The target, cytochrome c4 from a Gammaproteobacteria bacterium: MSSFVLMSAGALVMASISPPEEAPRGDPEAGQAVAATCIACHGSDGRGIGPEYPNLGGQHYSYLLKQLRAFKSGDRQAILMMGQVEHLSDQQLMDLAAFYADQPIAEGTAEAAAEQLELGERIYRAGIANKGVAACIACHSPSGRGNGPAAYPMLTGQPEQYTVLQLKAYRDGERETDADMGGVMRGVAQNMNDREIEAVAAYIRGLH

The starting design, a 73-residue minibinder: VLRYRVTPEEFYRRYKENPYETIAKSLLIMQRFANRNIKDDEQLEKIKRVFEPTFEYWDERYGFKFDIPKFFN

Computed backbone of the complex, before any changes:
């Protein structure tokens, strides 16, 4: 009697851990056509062209779609995204999310002083217990790959400046797209000072 | 220029504190914060559902089985 299902039979192995039946996913080929204007900032493969633009390649479909819907509705606001998605249908948002989720992950490196990276590592893996800052690893996983079913974004390799801007936006209440989770990202960020935010952002850029 | 790879073996070996207790404490911190924003049982049930994939991730990948009633009481 075999104790292992070690046969790499492709799709059939995935069935044992598949989520319940889900709503139809977007079409990545249709999404590629819709992405024509997005490429100017996020690249044809989802690698952001500058440090203020997030990498989108390999990001979880669930997270991408959630954020695109939030930008369209106005629940998430960013000057650099203004005017980009408001005219798109919900199907086009689904197709965009599918397109970028299918792109390769953009790797990064940490380029900071050893002391800053050590602080960032401690915050990511253990949080800041005496300040009530939860460890990032609890939701975003050990390598920063996030959690698709939970819509926790992949953080792996994200540009440092983008990460700093988002943590500050949660802390200041300018980004509230975690409201459906009860504001947990605000809860994490609200007790972090700028030095701590910068340290964890530098560490995150080097995750892979 | 540094790259960080956190494998299951690295996670257990390098972590000076118990990883199960660190993760559980972090999830409890986040759950307590979320509860301050909950006004009725309907919102509580939605938060429970959102946290289920988080608990499943740690169970499936590391065998961490958290006391779920503790997290939602």
């Amino acid at each position: 009697m075999s104790s292992f299902v070690l046969m790499s039979a492709g799709a059939l192995v995935m069935a044992s851990i598949s989520p319940p039946e889900e709503a139809p996913r977007g079409d990545p080929e249709a999404g590629q056509a819709v992405a024509a204007t997005c490429i100017a900032c996020h690249g044809s493969d989802g690698r952001g062209i500058g440090p203020e633009y997030p990498n989108l390649g390999g990001q979880h479909y669930s997270y991408l779609l959630k954020q695109l819907r939030a930008f369209k509705s106005g629940d998430r606001q960013a000057i650099l995204m203004m005017g980009q998605v408001e005219h798109l249908s919900d199907q086009q948002l689904m197709d965009l999310a599918a397109f970028y989720a299918d792109q390769p992950i953009a790797e990064g490196t940490a380029e900071a002083a050893a002391e800053q990276l050590e602080l960032g590592e401690r915050i990511y893996r253990a949080g800041i217990a005496n300040k009530g800052v939860a460890a990032c690893i609890a939701c975003h996983s050990p390598s920063g790959r996030g959690n698709g079913p939970a819509a926790y974004p992949m953080l792996t390799g994200q540009p440092e400046q983008y990460t700093v801007l988002q943590l500050k936006a949660y802390r200041d209440g300018e980004r509230e797209t975690d409201a459906d989770m009860g504001g947990v990202m605000r809860g994490v960020a609200q007790n972090m000072n700028d030095r701590e935010i910068e340290a964890v952002a530098a560490y995150i850029r080097g995750l892979h | 220029v540094l790259r960080y790879r956190v494998t299951p073996e690295e996670f257990y070996r390098r972590y000076k504190e118990n990883p199960y207790e660190t993760i559980a404490k972090s999830l409890l911190i986040m759950q307590r914060f979320a509860n301050r924003n909950i006004k009725d049982d309907e919102q509580l049930e939605k938060i429970k559902r959102v946290f289920e994939p988080t608990f499943e991730y740690w169970d499936e990948r590391y065998g961490f089985k958290f006391d779920i009633p503790k997290f939602f009481n």

The binder's three helices cover a site made largely of target loops, centered on I137, A138 and P142 and flanked by E121 and R125 on one side and D180 and M181 on the other. Its N-terminal tail runs along target A110 and G206. Below, residues numbered above 100 are the target's, and all others are the binder's.

All structures and outcomes here are computed predictions, plausible but not verified by measurement. Each variant is compared with the parent sequence, the best design up to that point.

## Variant 1

V50, in helix 3, rests against target M181. After V50K, how well does this binder bind?

Result: Probably better than before. K50 keeps the M181 contact and adds a salt bridge to target D180. Lysine likely suits this spot because its hydrocarbon stem can pack while its charged tip reaches the acid. The edit is carried forward.

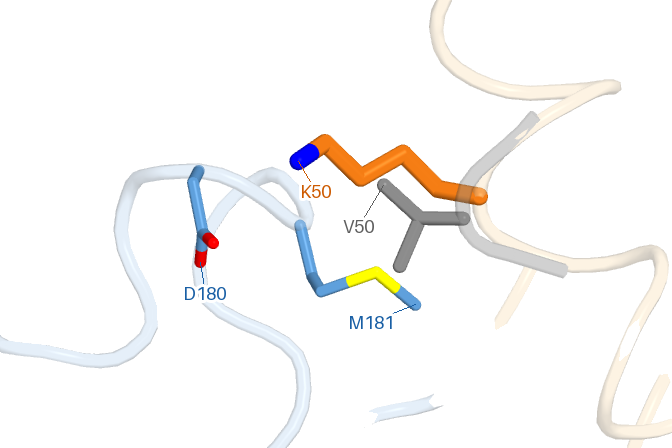
V50K beside target D180 and M181, with the old side chain gray, the new one orange and target residues blue. Throughout, dashed lines are the polar contacts of just the one model drawn; the text counts only contacts that most of the models share.

## Variant 2

R3 pairs with target E107, E17 grazes A126, P53 lies against P149 and A150, and T54 hydrogen-bonds to Y152. Is R3H/E17L/P53H/T54K harmful or helpful to the complex?

Result: Predicted to be harmful. H3 and H53 lose their partners, K54 trades Y152 for N147, and L17 remains marginal. Two backbone hydrogen bonds in the tail also disappear, so the cost may be shared between the tail and helix 3.

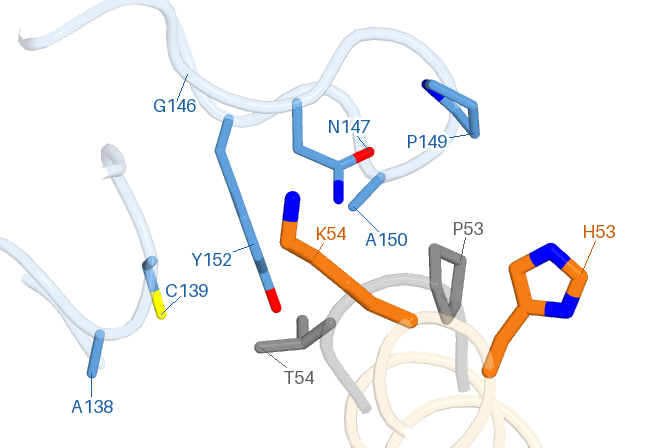
T54K and P53H near target N147, P149, A150 and Y152.

## Variant 3

S26 hydrogen-bonds to the backbone of target A135, F33 covers G183 and G187, T54 bonds to Y152, and Y57 lies on S141 and P142. What happens to binding with S26E/F33L/T54D/Y57K?

Result: Binding probably deteriorates sharply. The binder cannot be placed reliably, so its new contacts are unknown. Three new charges on a largely uncharged surface are a possible cause.

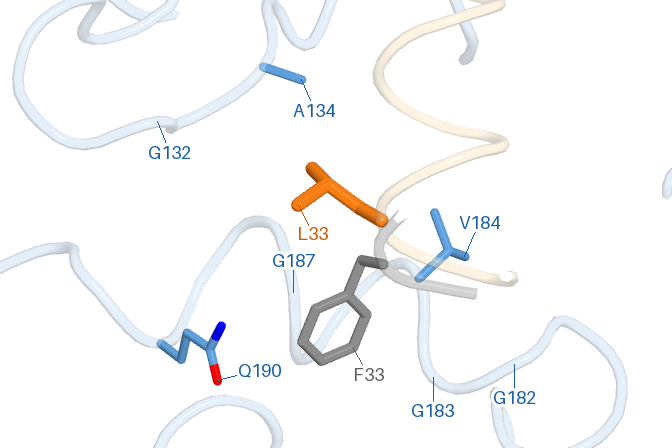
F33L with target G183, G187 and Q190.

## Variant 4

W58, in helix 3, nestles against target I137, A138 and P142 and hydrogen-bonds to the A138 backbone. If built, would the W58F variant beat the parent sequence?

Result: Probably not; it would fall far short. F58 touches only A138. Phenylalanine is smaller and lacks tryptophan's ring NH, so the loss likely reflects both reduced packing and the missing hydrogen bond.

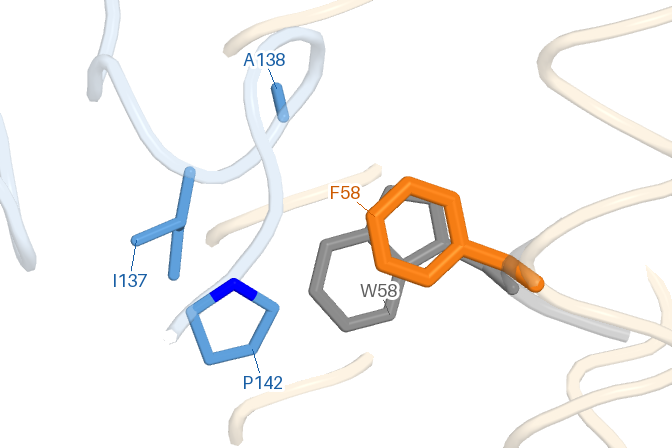
W58F beside target I137, A138 and P142.

## Variant 5

R3 forms a salt bridge with target E107 and F11 contacts R125 and A126, while V6 and E17 only brush that target helix. How should R3I/V6L/F11I/E17K rank against the parent sequence?

Result: Below it in predicted binding. I3 cannot keep the salt bridge, I11 moves to P142, and L6 and K17 contribute little contact. The tail loses backbone bonds to A110 and G206, which may explain part of the decline.

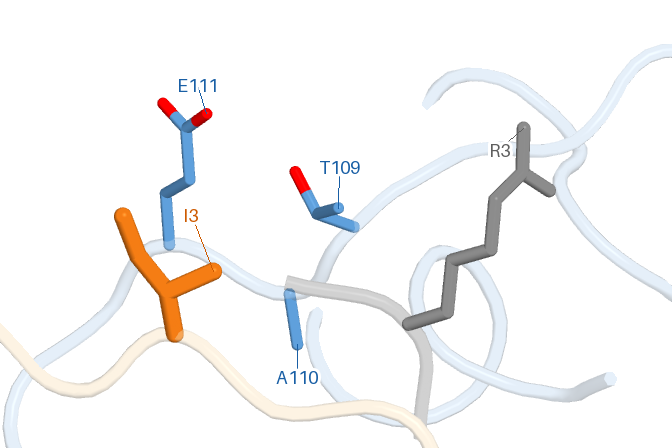
R3I near target T109, A110 and E111, with the old binder overlaid on the new pose.

## Variant 6

E9 has no lasting target contact, M30 touches target A134, C139 and V188, and P53 sits on P149 and A150 with its backbone bonded to N147. Is E9D/M30V/P53L an improvement?

Result: Yes, a predicted improvement. V30 now meets V184, L53 keeps proline's partners, and D9 stays unengaged. The branched hydrophobic side chains may fit more snugly, but the contacts do not clearly explain the gain. All three edits are carried forward.

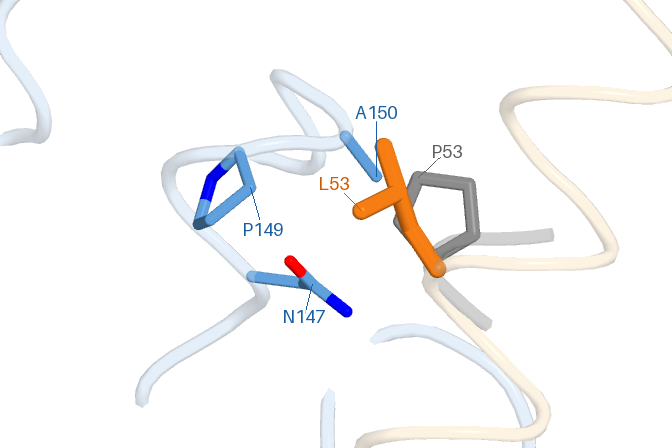
P53L beside target N147, P149 and A150.

## Variant 7

V1 brushes target A110, L2 pairs with its backbone, and T7 has no steady partner. F11, in helix 1, contacts I137 and P142 and bonds through its backbone to R125. After V1M/L2R/T7D/F11Y, how well does the binder bind?

Result: Probably better than before. Y11 spreads across E121, R122, R125 and A126, and neighboring Y12 gains a hydrogen bond to the R125 backbone. Contacts at the other edited positions change little. Tyrosine plausibly suits this charged helix, though its effect is not isolated. All four edits join the parent sequence.

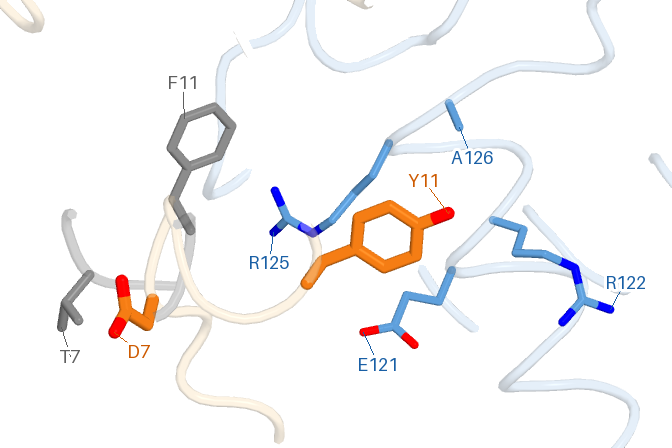
F11Y and T7D with target E121, R122, R125 and A126, the old binder overlaid on the new pose.

## Variant 8

Y4 lies against target Y203 and G206, with backbone bonds to G206 and H208. P8 touches P142, and T22 touches A126. Does Y4I/P8A/T22Y help or harm the complex?

Result: It likely harms it. I4 relocates to A110 and L117, while A8 and Y22 keep the old partners. Y11 loses most of its packing, suggesting that the rearranged tail disturbs helix 1.

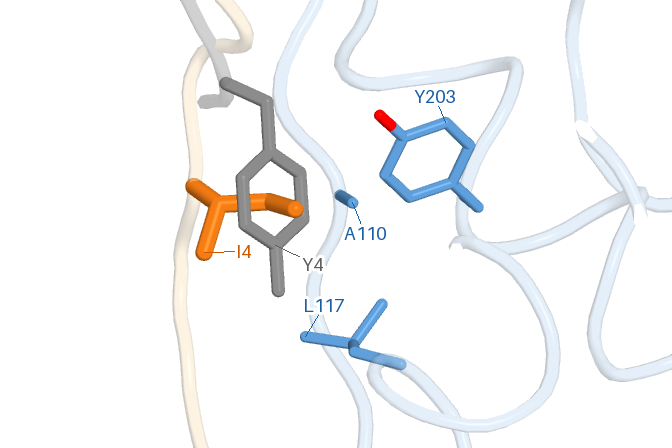
Y4I near target A110, L117 and Y203, with the old binder overlaid on the new pose.

## Variant 9

V6 skims target P142 and H208, Q43 bonds to the A179 backbone, and F51 presses on M181. What happens to binding with V6P/Q43R/F51H?

Result: It probably weakens greatly. R43 keeps the bond, but H51 loses M181, and P6 settles on Y203 and G206 as Y4 loses its G206 packing. A displaced tail and a polar ring beside methionine could both contribute.

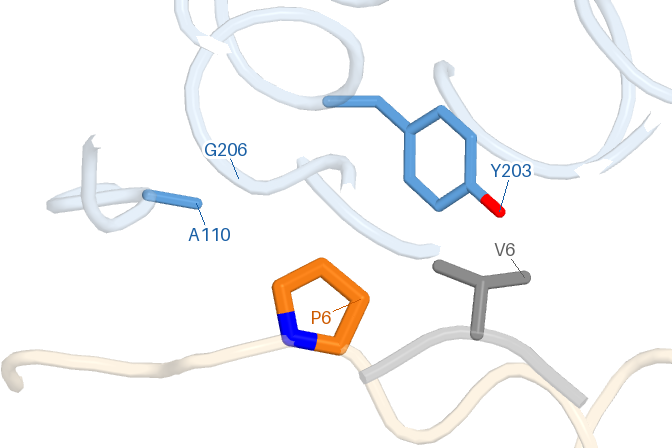
V6P near target A110, Y203 and G206, with the old binder overlaid on the new pose.

## Variant 10

Y12, in helix 1, leans on target R125 and hydrogen-bonds to its backbone. Would a Y12F variant outperform the parent sequence?

Result: Probably not; it would fall short. F12 turns to hydrophobic I137 and P142, and Y11 leaves E121, R122 and A126. Since only a hydroxyl is removed, its bond likely helps position helix 1.

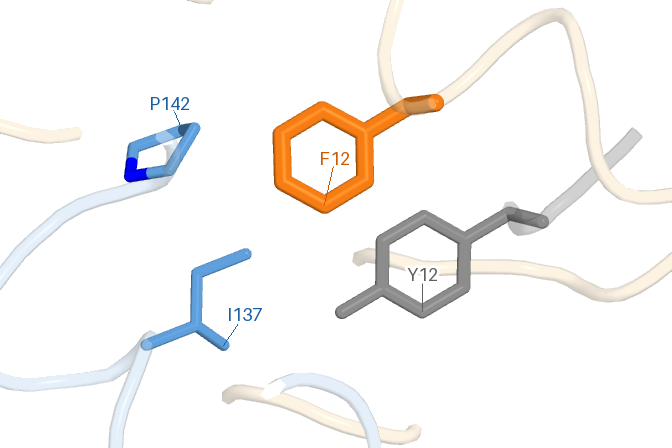
Y12F beside target I137 and P142, with the old binder overlaid on the new pose.

## Variant 11

E17 grazes target A126 and T22 rests on it. S26 fits against A134 and A135, and Y57 against S141 and P142. Where should E17Q/T22L/S26D/Y57W rank?

Result: Below the parent sequence in expected binding. Q17 and L22 make no lasting contact, D26 keeps serine's contacts, and W57 adds N147. Burying aspartate's charge may be costly, but the contacts alone leave the cause unclear.

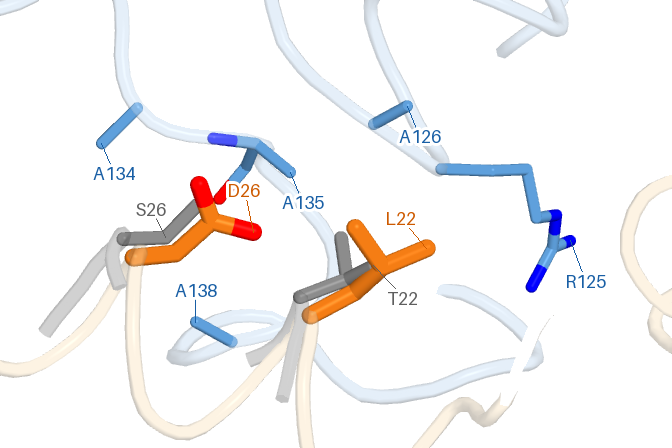
S26D and T22L near target A126, A134 and A135.

## Variant 12

In the current parent sequence, W58 still spans target I137, A138 and P142 and bonds to the A138 backbone. Is W58F an improvement in this setting?

Result: No, it is a predicted step backward. F58 again reaches only A138, and Y12 loses its bond to R125. The edits gained since variant 4 apparently cannot replace tryptophan's breadth and hydrogen bond.

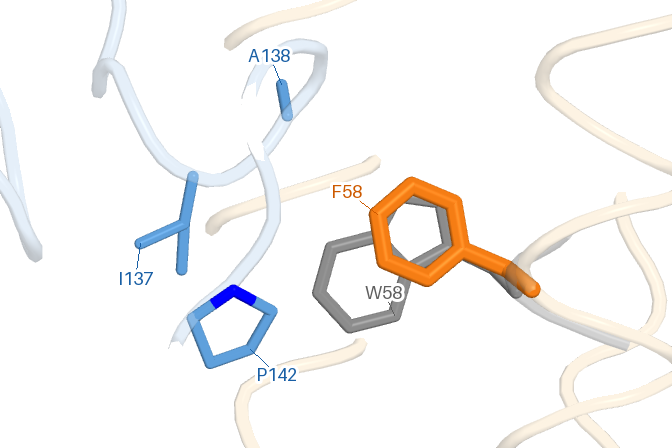
W58F with target I137, A138 and P142.

## Variant 13

Y11 covers target E121, R122, R125 and A126, while V6 lightly touches P142 and A34 lightly touches M181. After V6E/Y11D/A34H, how well does the binder bind?

Result: Probably less well than before. The binder shifts: D11 bonds to the A129 backbone, H34 bonds to the M181 backbone, and E6 is unengaged. These new bonds seemingly fail to offset the aromatic packing lost at positions 11 and 4.

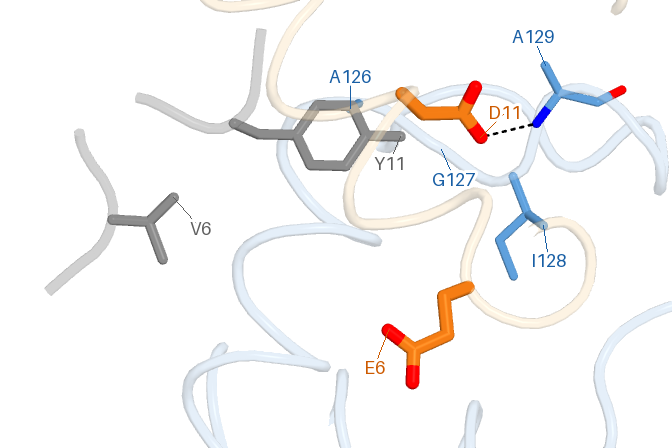
Y11D and V6E with target A126 through A129, the old binder overlaid on the new pose.

## Variant 14

R5 brushes target H208, W58 covers I137, A138 and P142, and Y62 also meets P142. Is R5P/W58K/Y62L harmful or helpful?

Result: Predicted to be very harmful. The binder shifts, P5 and K58 find no steady partner, and L62 scarcely reaches P142. Removing two rings from the hydrophobic center while adding a charge is a likely reason.

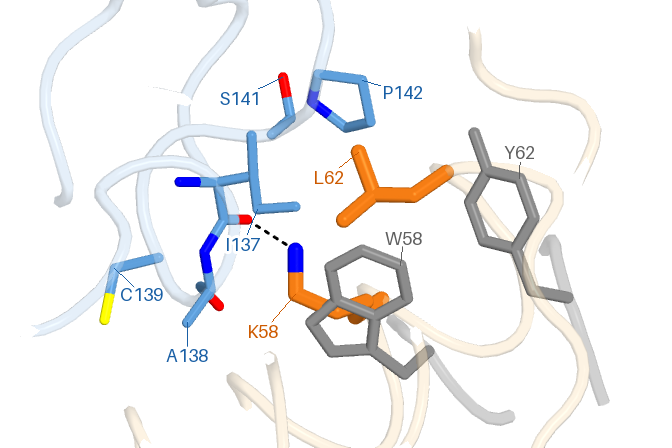
W58K and Y62L near target I137, A138 and P142.

## Variant 15

M1 skims target A110 and E111, R5 skims H208, and F33 lies across G183, G187 and Q190. What happens to binding with M1E/R5Y/F33M?

Result: It probably stays level. Y5 takes over Y4's packing on Y203 and G206, M33 contacts G187 and V188, and E1 is free. One tyrosine appears to stand in for another, and flexible methionine may cover enough of the target helix.

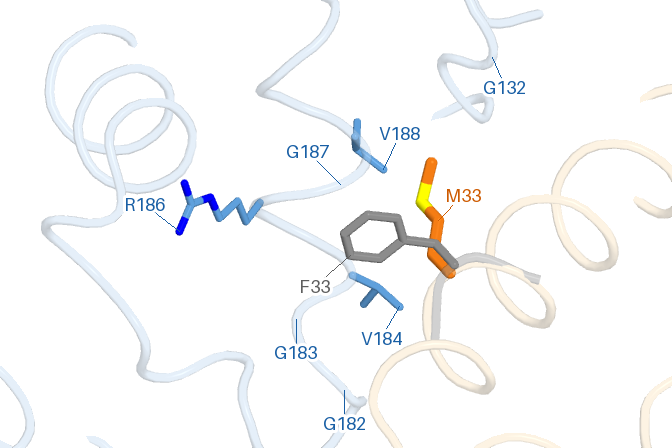
F33M near target G183, G187 and V188.

## Variant 16

R2 pairs with the backbone of target A110, R3 with the charge of E107, Y11 covers the R125 helix, and W58 occupies the center. Would R2Y/R3D/Y11A/W58Y beat the parent sequence?

Result: Probably not; it is predicted to bind less well. Y2 and D3 detach, A11 hardly reaches the target, and the pose shifts. Y58 retains A138 and P142 and bonds to the I137 backbone. Repulsion between D3 and E107 may compound the lost packing.

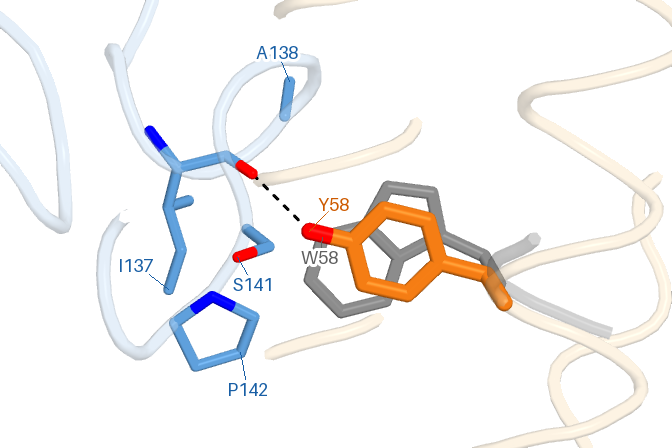
W58Y beside target I137, A138, S141 and P142.

## Variant 17

V30 touches target V184, F33 covers G183 and G187, L53 meets P149 and A150, and Y57 meets S141 and P142. How should V30M/F33A/L53M/Y57A rank against the parent sequence?

Result: Far below it in modelled binding. M30 returns to A134 and C139, and M53 keeps leucine's partners, but both alanines make only glancing contact. Their methyl groups are presumably too small to replace the rings.

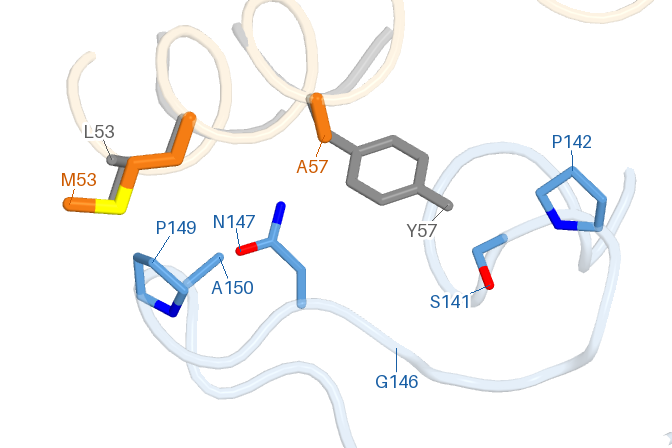
L53M and Y57A near target S141, P142, P149 and A150.

## Variant 18

V6 grazes target P142 and H208, F33 spans G183, G187 and Q190, and Y62 rests on P142. Does V6I/F33Y/Y62L improve on the parent sequence?

Result: No, it is predicted to be a large step backward. I6 displaces Y4 from Y203 and G206, Y33 bonds to the G187 backbone but contacts only that residue, and L62 loses P142. Reduced aromatic packing at all three places may add up.

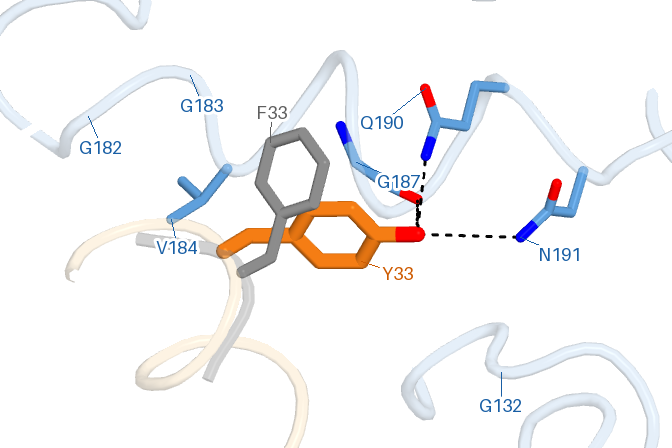
F33Y near target G183, G187 and Q190.

## What the target wants

The best design overall is variant 7, which carries V1M/L2R/T7D/E9D/F11Y/M30V/V50K/P53L and is predicted to bind far better than the start.

Its sequence: MRRYRVDPDEYYRRYKENPYETIAKSLLIVQRFANRNIKDDEQLEKIKRKFELTFEYWDERYGFKFDIPKFFN

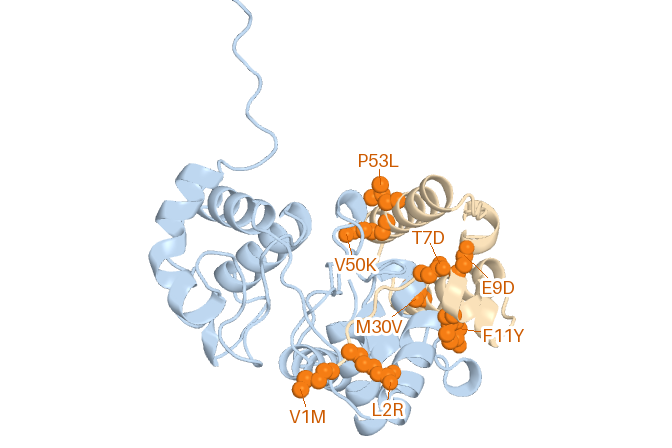
The final complex, with the target pale blue, the binder pale orange and side chains that differ from the start as orange spheres.

Single edits give the clearest lessons. The predictions favor tryptophan at binder position 58, tyrosine at 12 and lysine at 50. Each combines packing with a polar link, to the target's A138 backbone, R125 backbone and D180 side chain respectively.

Grouped edits give less certain guidance. They favor tyrosine at 11 against the target's charged helix, aromatic rings at 57 and 62 around P142, and hydrophobic side chains at 30, 51 and 53. Position 33 seems to need a large nonpolar residue, phenylalanine or perhaps methionine, over the target's glycines. The tail fares best with arginine at 3 near E107, intact backbone pairing, and a tyrosine at 4 or 5 against Y203 and G206.

The predictions argue against shrinking the interface rings to alanine, putting charges on uncharged patches, and letting an aliphatic residue displace the tail's tyrosine. A new hydrogen bond does not appear to rescue a variant that gives up broad packing.